Side-chain swaps in a minibinder against a DUF86 domain-containing protein

A phenylalanine lies at the center of the site on the target, a DUF86 domain-containing protein from the TACK group. Around it is a largely nonpolar helical surface, bordered by charged side chains and a loop. All structures and outcomes described here express a computed view of the interface, and none was measured in a laboratory.

Target sequence: MKKYTFTGLLNTIIRFEEELSKLLSEKGFMELAEESVKRRERLREVSNVIIVEMTLEPIYTIDFWVELDKIRKYKDPIEIRKAINDVYREVVEAVEPVSMEFANQLKSFI

Starting binder, 64 residues: SEEEREIFRAAFRELKAIIDERGDNLSLDEVKEEAARISEKYGLTEQERNFLAFLGVFALVVRR

The binder initially meets the site mainly through helix 3, whose F54, L55 and F58 surround that phenylalanine, target F102. Binder F51 lies toward the target's loop, while V57, V61 and the terminal R64 follow the target helix bearing R42, E45, V46 and V49. Binder helix 1 reaches target E101, and helix 2 reaches target E45 and V49. Each mutant is made from the best design so far and compared with it.

(1) V57A, in binder helix 3, is predicted to be helpful. Valine rests against target V46 and V49, whereas the smaller alanine reaches only V46. The lost contact does not explain the gain, although alanine favors helices and may ease the fit beside the bulky binder F54. The swap is carried forward.

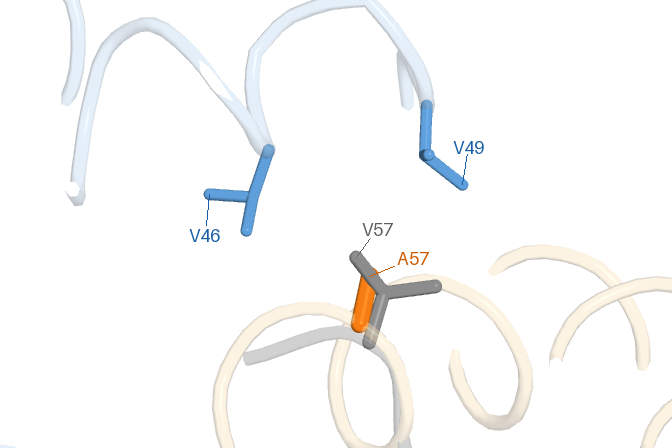
Binder swap V57A, with the old side chain in gray, the new one in orange, and target V46 and V49 in blue. These views use one predicted model apiece and draw its polar contacts as dashes; some don't hold up in repeat predictions, and the text doesn't count them.

(2) With F51I, in helix 3, the modelled interaction gets much weaker. The phenylalanine ring lies against target F6, M54 and S99, and isoleucine trades these for target L56. Binder N50 gains contact with target V52, while binder A57 loses target V46. A shorter, branched side chain probably cannot span the space that the flat ring covers.

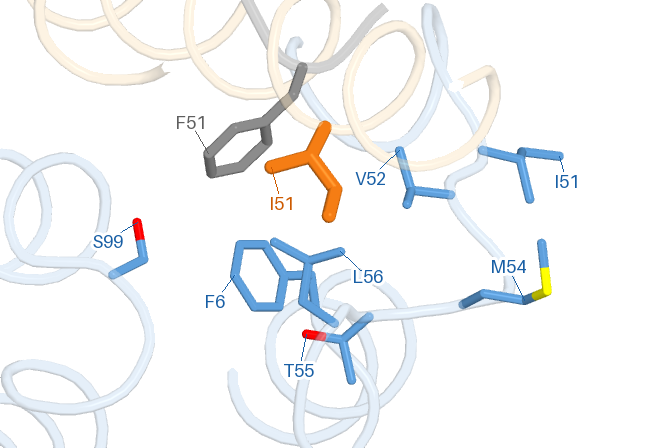
Binder swap F51I among target F6, M54, L56 and S99.

(3) N50M, also in helix 3, is predicted to be harmless but brings no clear gain. Asparagine only grazes target V52, while methionine settles against I51 and V52 in the target's loop. The added nonpolar contact seems to be worth little at this edge of the site, and N50 stays.

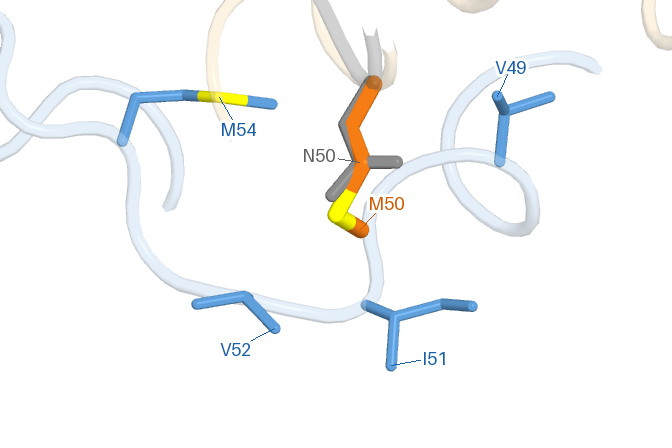
Binder swap N50M beside target V49, I51, V52 and M54.

(4) The R64Y mutant, altered at the binder's C terminus, is predicted to bind far worse. Arginine forms a salt bridge with target E45, and with tyrosine the binder can no longer be placed reliably on the target. Losing the positive charge is a plausible cause, perhaps compounded by a rigid ring replacing a flexible chain.

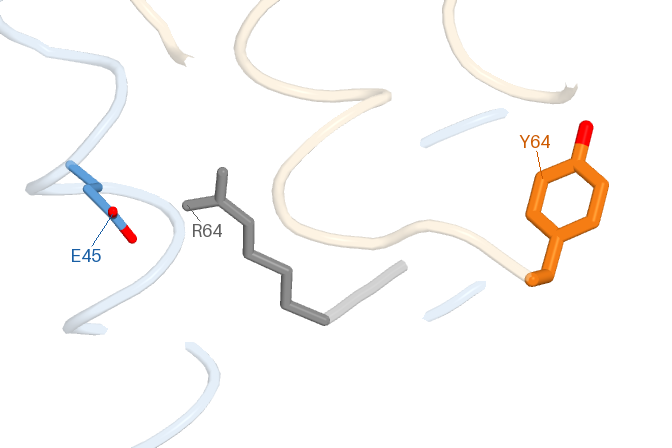
Binder swap R64Y near target E45, with the mutant laid onto the earlier design's pose.

(5) F58S, in helix 3, is predicted to be very harmful. The phenylalanine sits among target L43, V46, F102, Q105 and F109, bridging the helices of the site. The serine mutant has no dependable bound arrangement. A small polar side chain would presumably leave this mostly hydrophobic pocket unfilled.

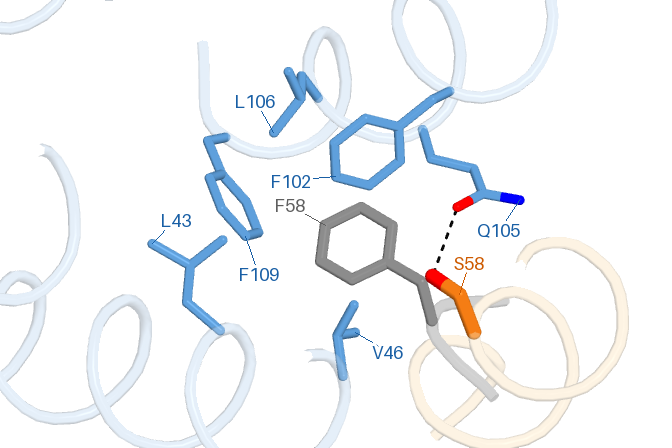
Binder swap F58S among target L43, V46, F102, Q105, L106 and F109.

(6) After F51R, the modelled interaction gets far weaker. The ring that meets target F6, M54 and S99 is gone, and the binder's position becomes uncertain. Arginine has ample length, but its charge is likely to be costly beside the target's phenylalanine and methionine.

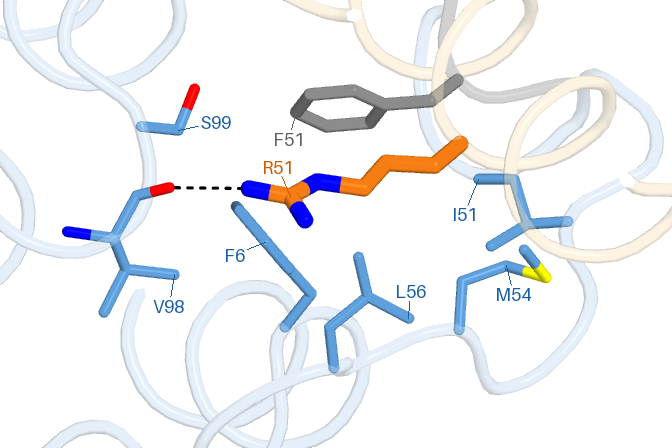
Binder swap F51R with target F6, M54, L56 and S99.

(7) The F58Y mutant is predicted to bind much worse. Tyrosine adds only a hydroxyl to the ring held by target L43, V46, F102, Q105 and F109, yet no trustworthy complex emerges. The pocket may lack room for the extra atom, or a hydrogen-bond partner to compensate for taking it out of water.

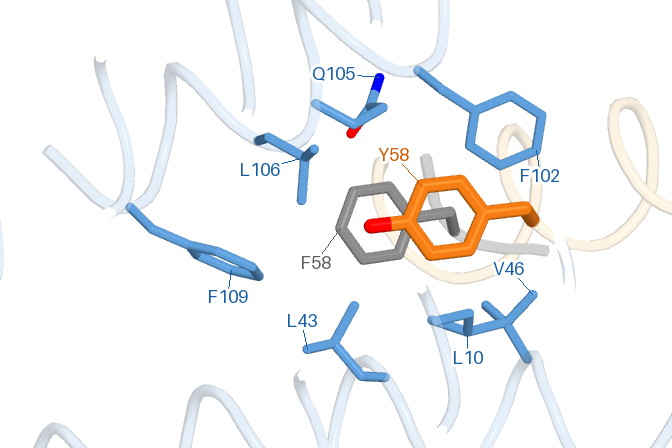
Binder swap F58Y among target L10, L43, V46, F102, L106 and F109.

(8) F58Q is predicted to be severely harmful. With glutamine, the placement of the binder is too doubtful for new contacts to be assigned. Glutamine reaches farther than serine, but its polar amide is probably a poor substitute for an aromatic face against target L43, V46, F102 and F109.

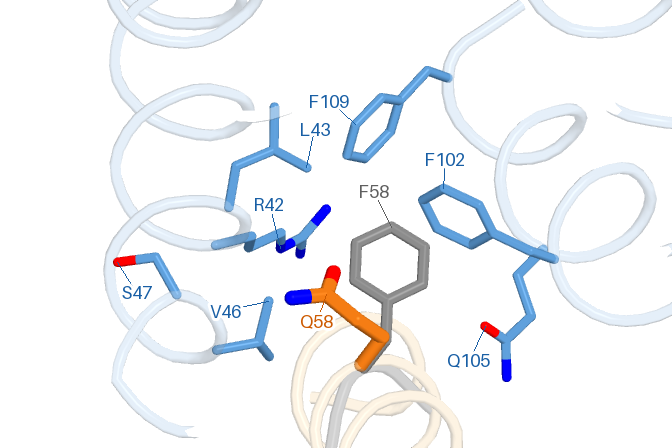
Binder swap F58Q near target L43, V46, F102 and F109, with the mutant laid onto the earlier design's pose.

(9) N50S leaves the modelled interaction about as strong as before. In place of asparagine's glancing contact with target V52, serine makes a hydrogen bond to the backbone of target I51, and binder A57 gains contact with target V49. The new bond may simply replace one to water. Position 50 appears tolerant in this design, and asparagine is retained.

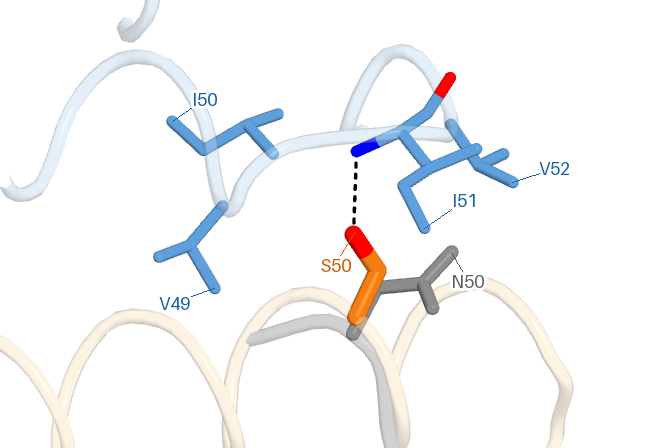
Binder swap N50S beside target V49, I50, I51 and V52.

(10) F51Y and F58L together are predicted to be very harmful. They alter both the ring facing target F6, M54 and S99 and the ring in the pocket by target F102 and F109, and the binder finds no reliable position. Tyrosine adds polarity, while leucine stays nonpolar but fills less space. Either could be responsible, since neither is tested alone.

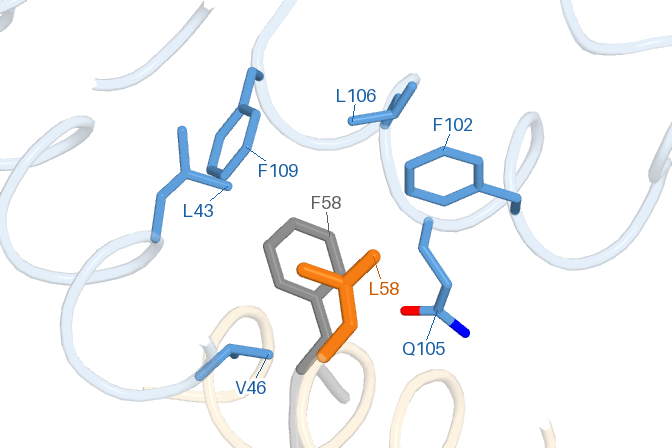
Binder swap F58L among target L43, V46, F102, Q105, L106 and F109.

(11) The mutant combining L55Y and V62D, both in helix 3, is predicted to bind far worse. Before the swaps, binder L55 lies against target E101 and F102 and has a backbone hydrogen bond with Q105, while binder V62 just brushes target R42, S108 and F109. Afterward the complex is poorly defined. Tyrosine may crowd the center, or aspartate may bring charge too near target F109, but the effects cannot be separated.

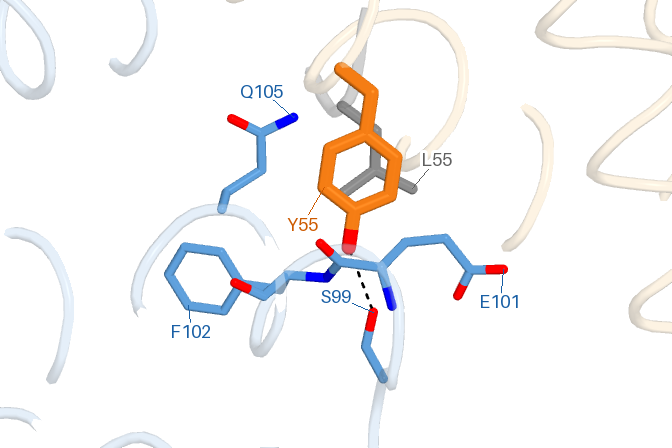
Binder swap L55Y with target S99, E101, F102 and Q105.

(12) With F12M in helix 1 and L28R in helix 2, the modelled interaction gets much weaker. Binder F12 originally leans on target E101, and binder L28 on target E45. Although arginine could in principle pair with that glutamate, the mutant yields no credible bound structure. These peripheral contacts do not explain so large a loss, and neither swap can be singled out.

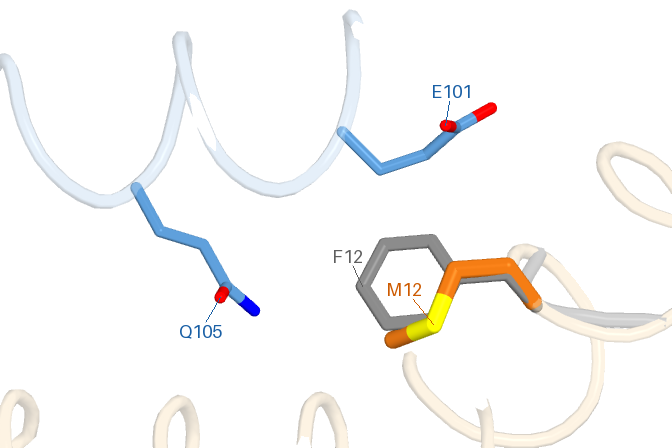
Binder swap F12M near target E101 and Q105, with the mutant laid onto the earlier design's pose.

(13) R64Q is predicted to be harmful. The salt bridge to target E45 gives way to a faint contact with target R42. New contacts of binder N50 with target M54 and of binder A57 with target V49 do not make up the difference. Glutamine costs less than tyrosine, but both neutral replacements lose ground, suggesting that the charge matters in this design.

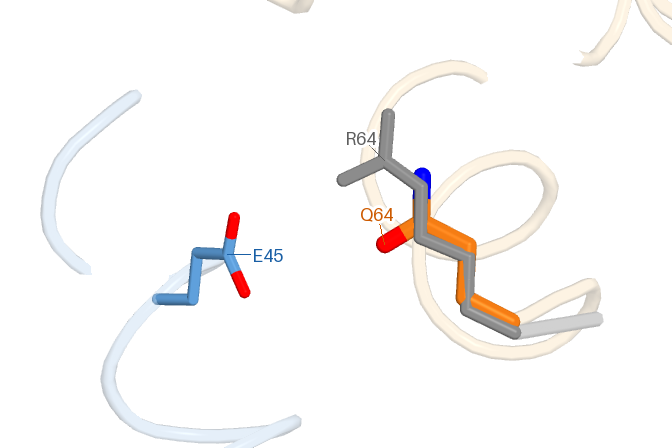
Binder swap R64Q beside target E45.

(14) The V62L mutant, changed near the end of helix 3, is predicted to bind better. Valine only skims target R42, S108 and F109, whereas leucine makes full contact with Q105 and F109. Binder F54 also picks up target M54. The longer nonpolar side chain probably closes a gap at the rim of the pocket holding binder F58. The best design so far now carries V57A and V62L.

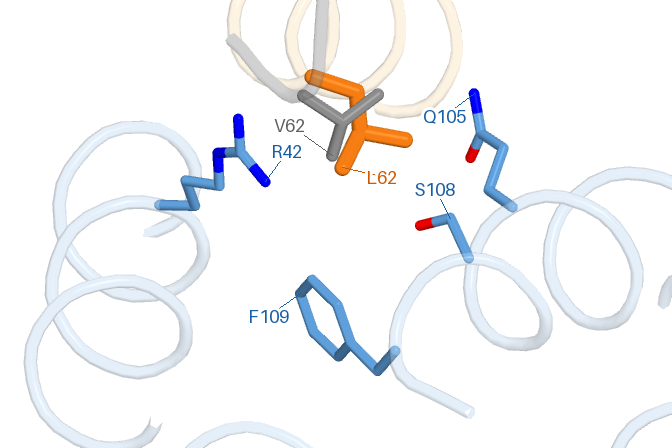
Binder swap V62L with target R42, Q105, S108 and F109.

(15) F54G, in helix 3, is predicted to be highly harmful. The ring covers target F6, L10, V46, I50, M54 and F102, and without it the binder has no well-defined position. Glycine at 54 and alanine a turn away at 57 may leave this stretch of helix with too little side-chain surface to hold against the target.

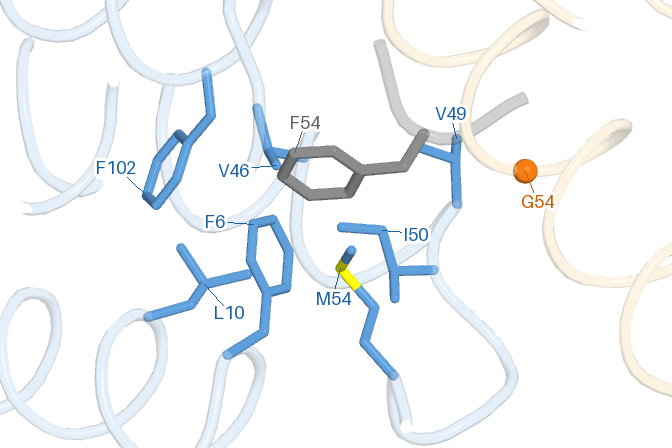
Binder swap F54G among target F6, L10, V46, I50, M54 and F102.

(16) When F54G is combined with A57V, the modelled interaction gets far stronger. Glycine makes only marginal contact with target V46, V49 and I50, while the restored valine rests on target E45 and V49. Binder N50 now forms hydrogen bonds to the backbone of target V49, I51 and V52. Binder L28, K32 and F51 lose their contacts with target E45, V49 and L56, respectively. Removing the ring may let helix 3 settle closer to the target's loop, with valine supplying support that alanine cannot, since only that valine separates this mutant from mutant 15. Both swaps are carried forward alongside V62L.

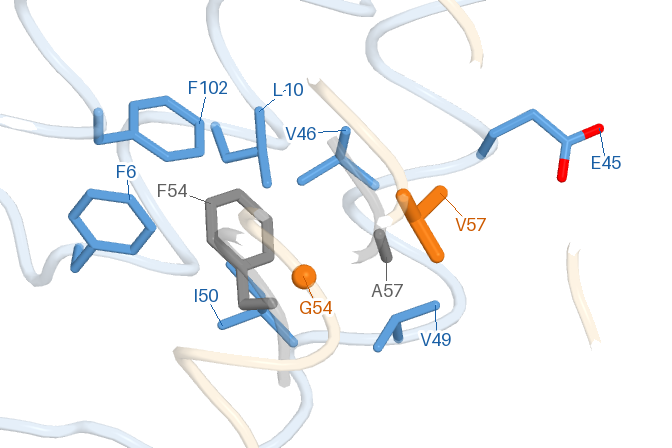
Binder swaps F54G and A57V with target F6, E45, V46, V49, I50 and F102.

(17) The reverse swap G54F gives a mutant that is predicted to bind much worse. Unlike glycine, the ring engages target F6, L10, V46, I50, V52 and F102. Binder K32 regains target V49, binder V57 reaches target V46, and binder R64 forms its salt bridge with target E45. However, binder N50 loses its hydrogen bonds to the target backbone. With valine at 57, the fit that permits those bonds appears to outweigh all the added contact, and glycine stays.

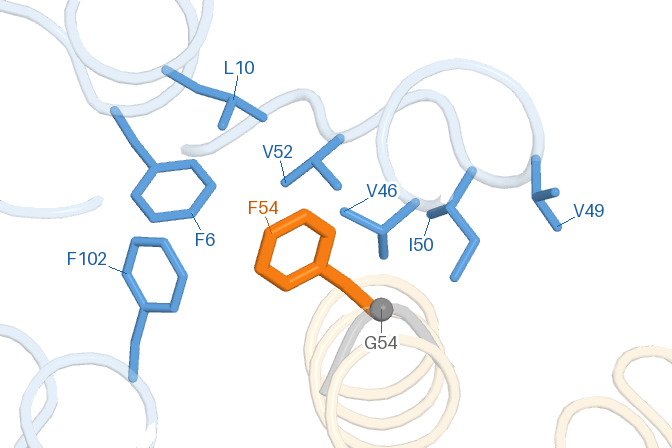
Binder swap G54F among target F6, L10, V46, I50, V52 and F102.

(18) A59Q, in helix 3, is predicted to be very harmful. Alanine lies just within reach of target Q105, and with glutamine the binder's placement becomes unreliable. A longer side chain may not fit there, although so slight a starting contact leaves the cause unclear.

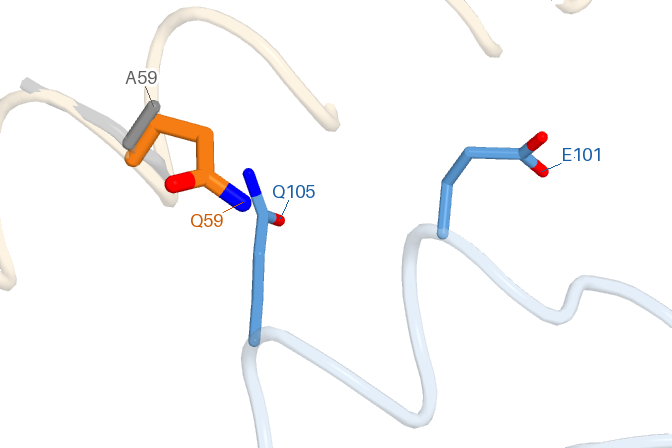
Binder swap A59Q near target E101 and Q105, with the mutant laid onto the earlier design's pose.

(19) With F51I, now made alongside glycine at 54, the modelled interaction gets far weaker. Phenylalanine here contacts target F6, I50, M54, S99 and F102. Isoleucine reaches only target M54 and L56, and the binder sits differently on the target. As in mutant 2, hydrophobic character alone seems insufficient without the ring's size and shape.

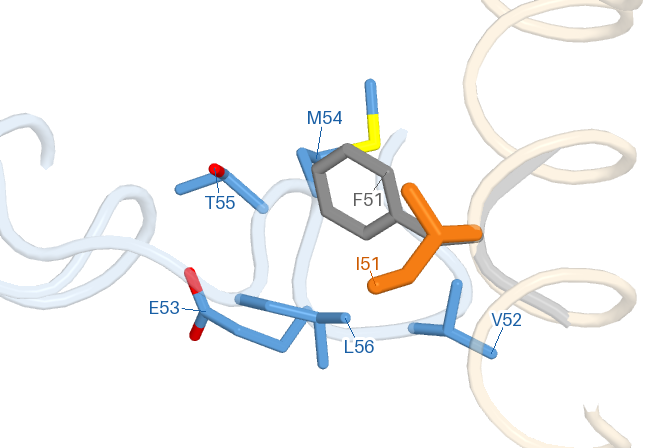
Binder swap F51I near target V52, M54 and L56, with the old binder laid onto the new pose.

The best design overall is mutant 16, which is predicted to bind far better than the starting binder and has a confidently modelled interface. It differs from the start by F54G and V62L, position 57 having returned to valine.

Final binder: SEEEREIFRAAFRELKAIIDERGDNLSLDEVKEEAARISEKYGLTEQERNFLAGLGVFALVLRR

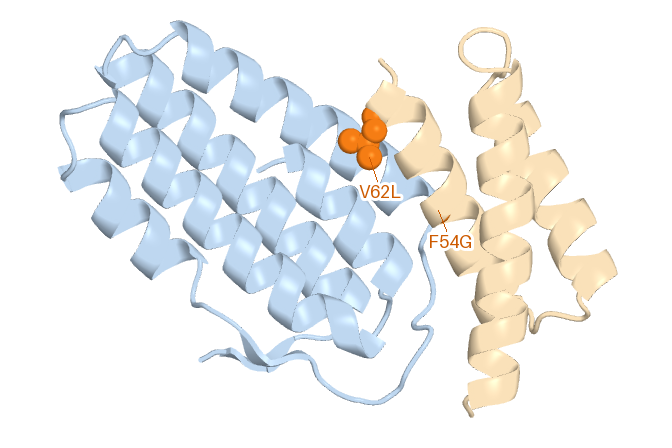
The whole final complex, with the target in pale blue, the binder in pale orange, and the changes from the start, F54G and V62L, as orange spheres.

For this target, the predictions favor a binder helix anchored by phenylalanines at 51 and 58. Binder F51 covers target F6, I50, M54, S99 and F102, and binder F58 fills the pocket formed by target L43, V46, F102, Q105, L106 and F109. Leucine is preferred to valine at 62, where it extends the interface over target Q105, S108 and F109. Binder L55 against target E101 and F102, binder V61 against target R42 and E45, and binder F12 against target E101 complete the surface, although their individual contributions are untested.

Near the target's loop, the predictions favor glycine at binder position 54 together with valine at 57, an arrangement in which binder N50 hydrogen-bonds to the target backbone. These positions are best chosen jointly: alanine is preferred at 57 when 54 is phenylalanine, but it fares very poorly beside glycine. Arginine at 64 is favored over the neutral residues tried while it pairs with target E45, though that salt bridge is not part of the final interface.

The predictions disfavor every replacement tried for binder F51 or F58, even the closely related tyrosine at 58. They also weigh against glutamine in place of the small A59, the pairs L55Y with V62D and F12M with L28R, and a return of the ring at 54 once valine occupies 57.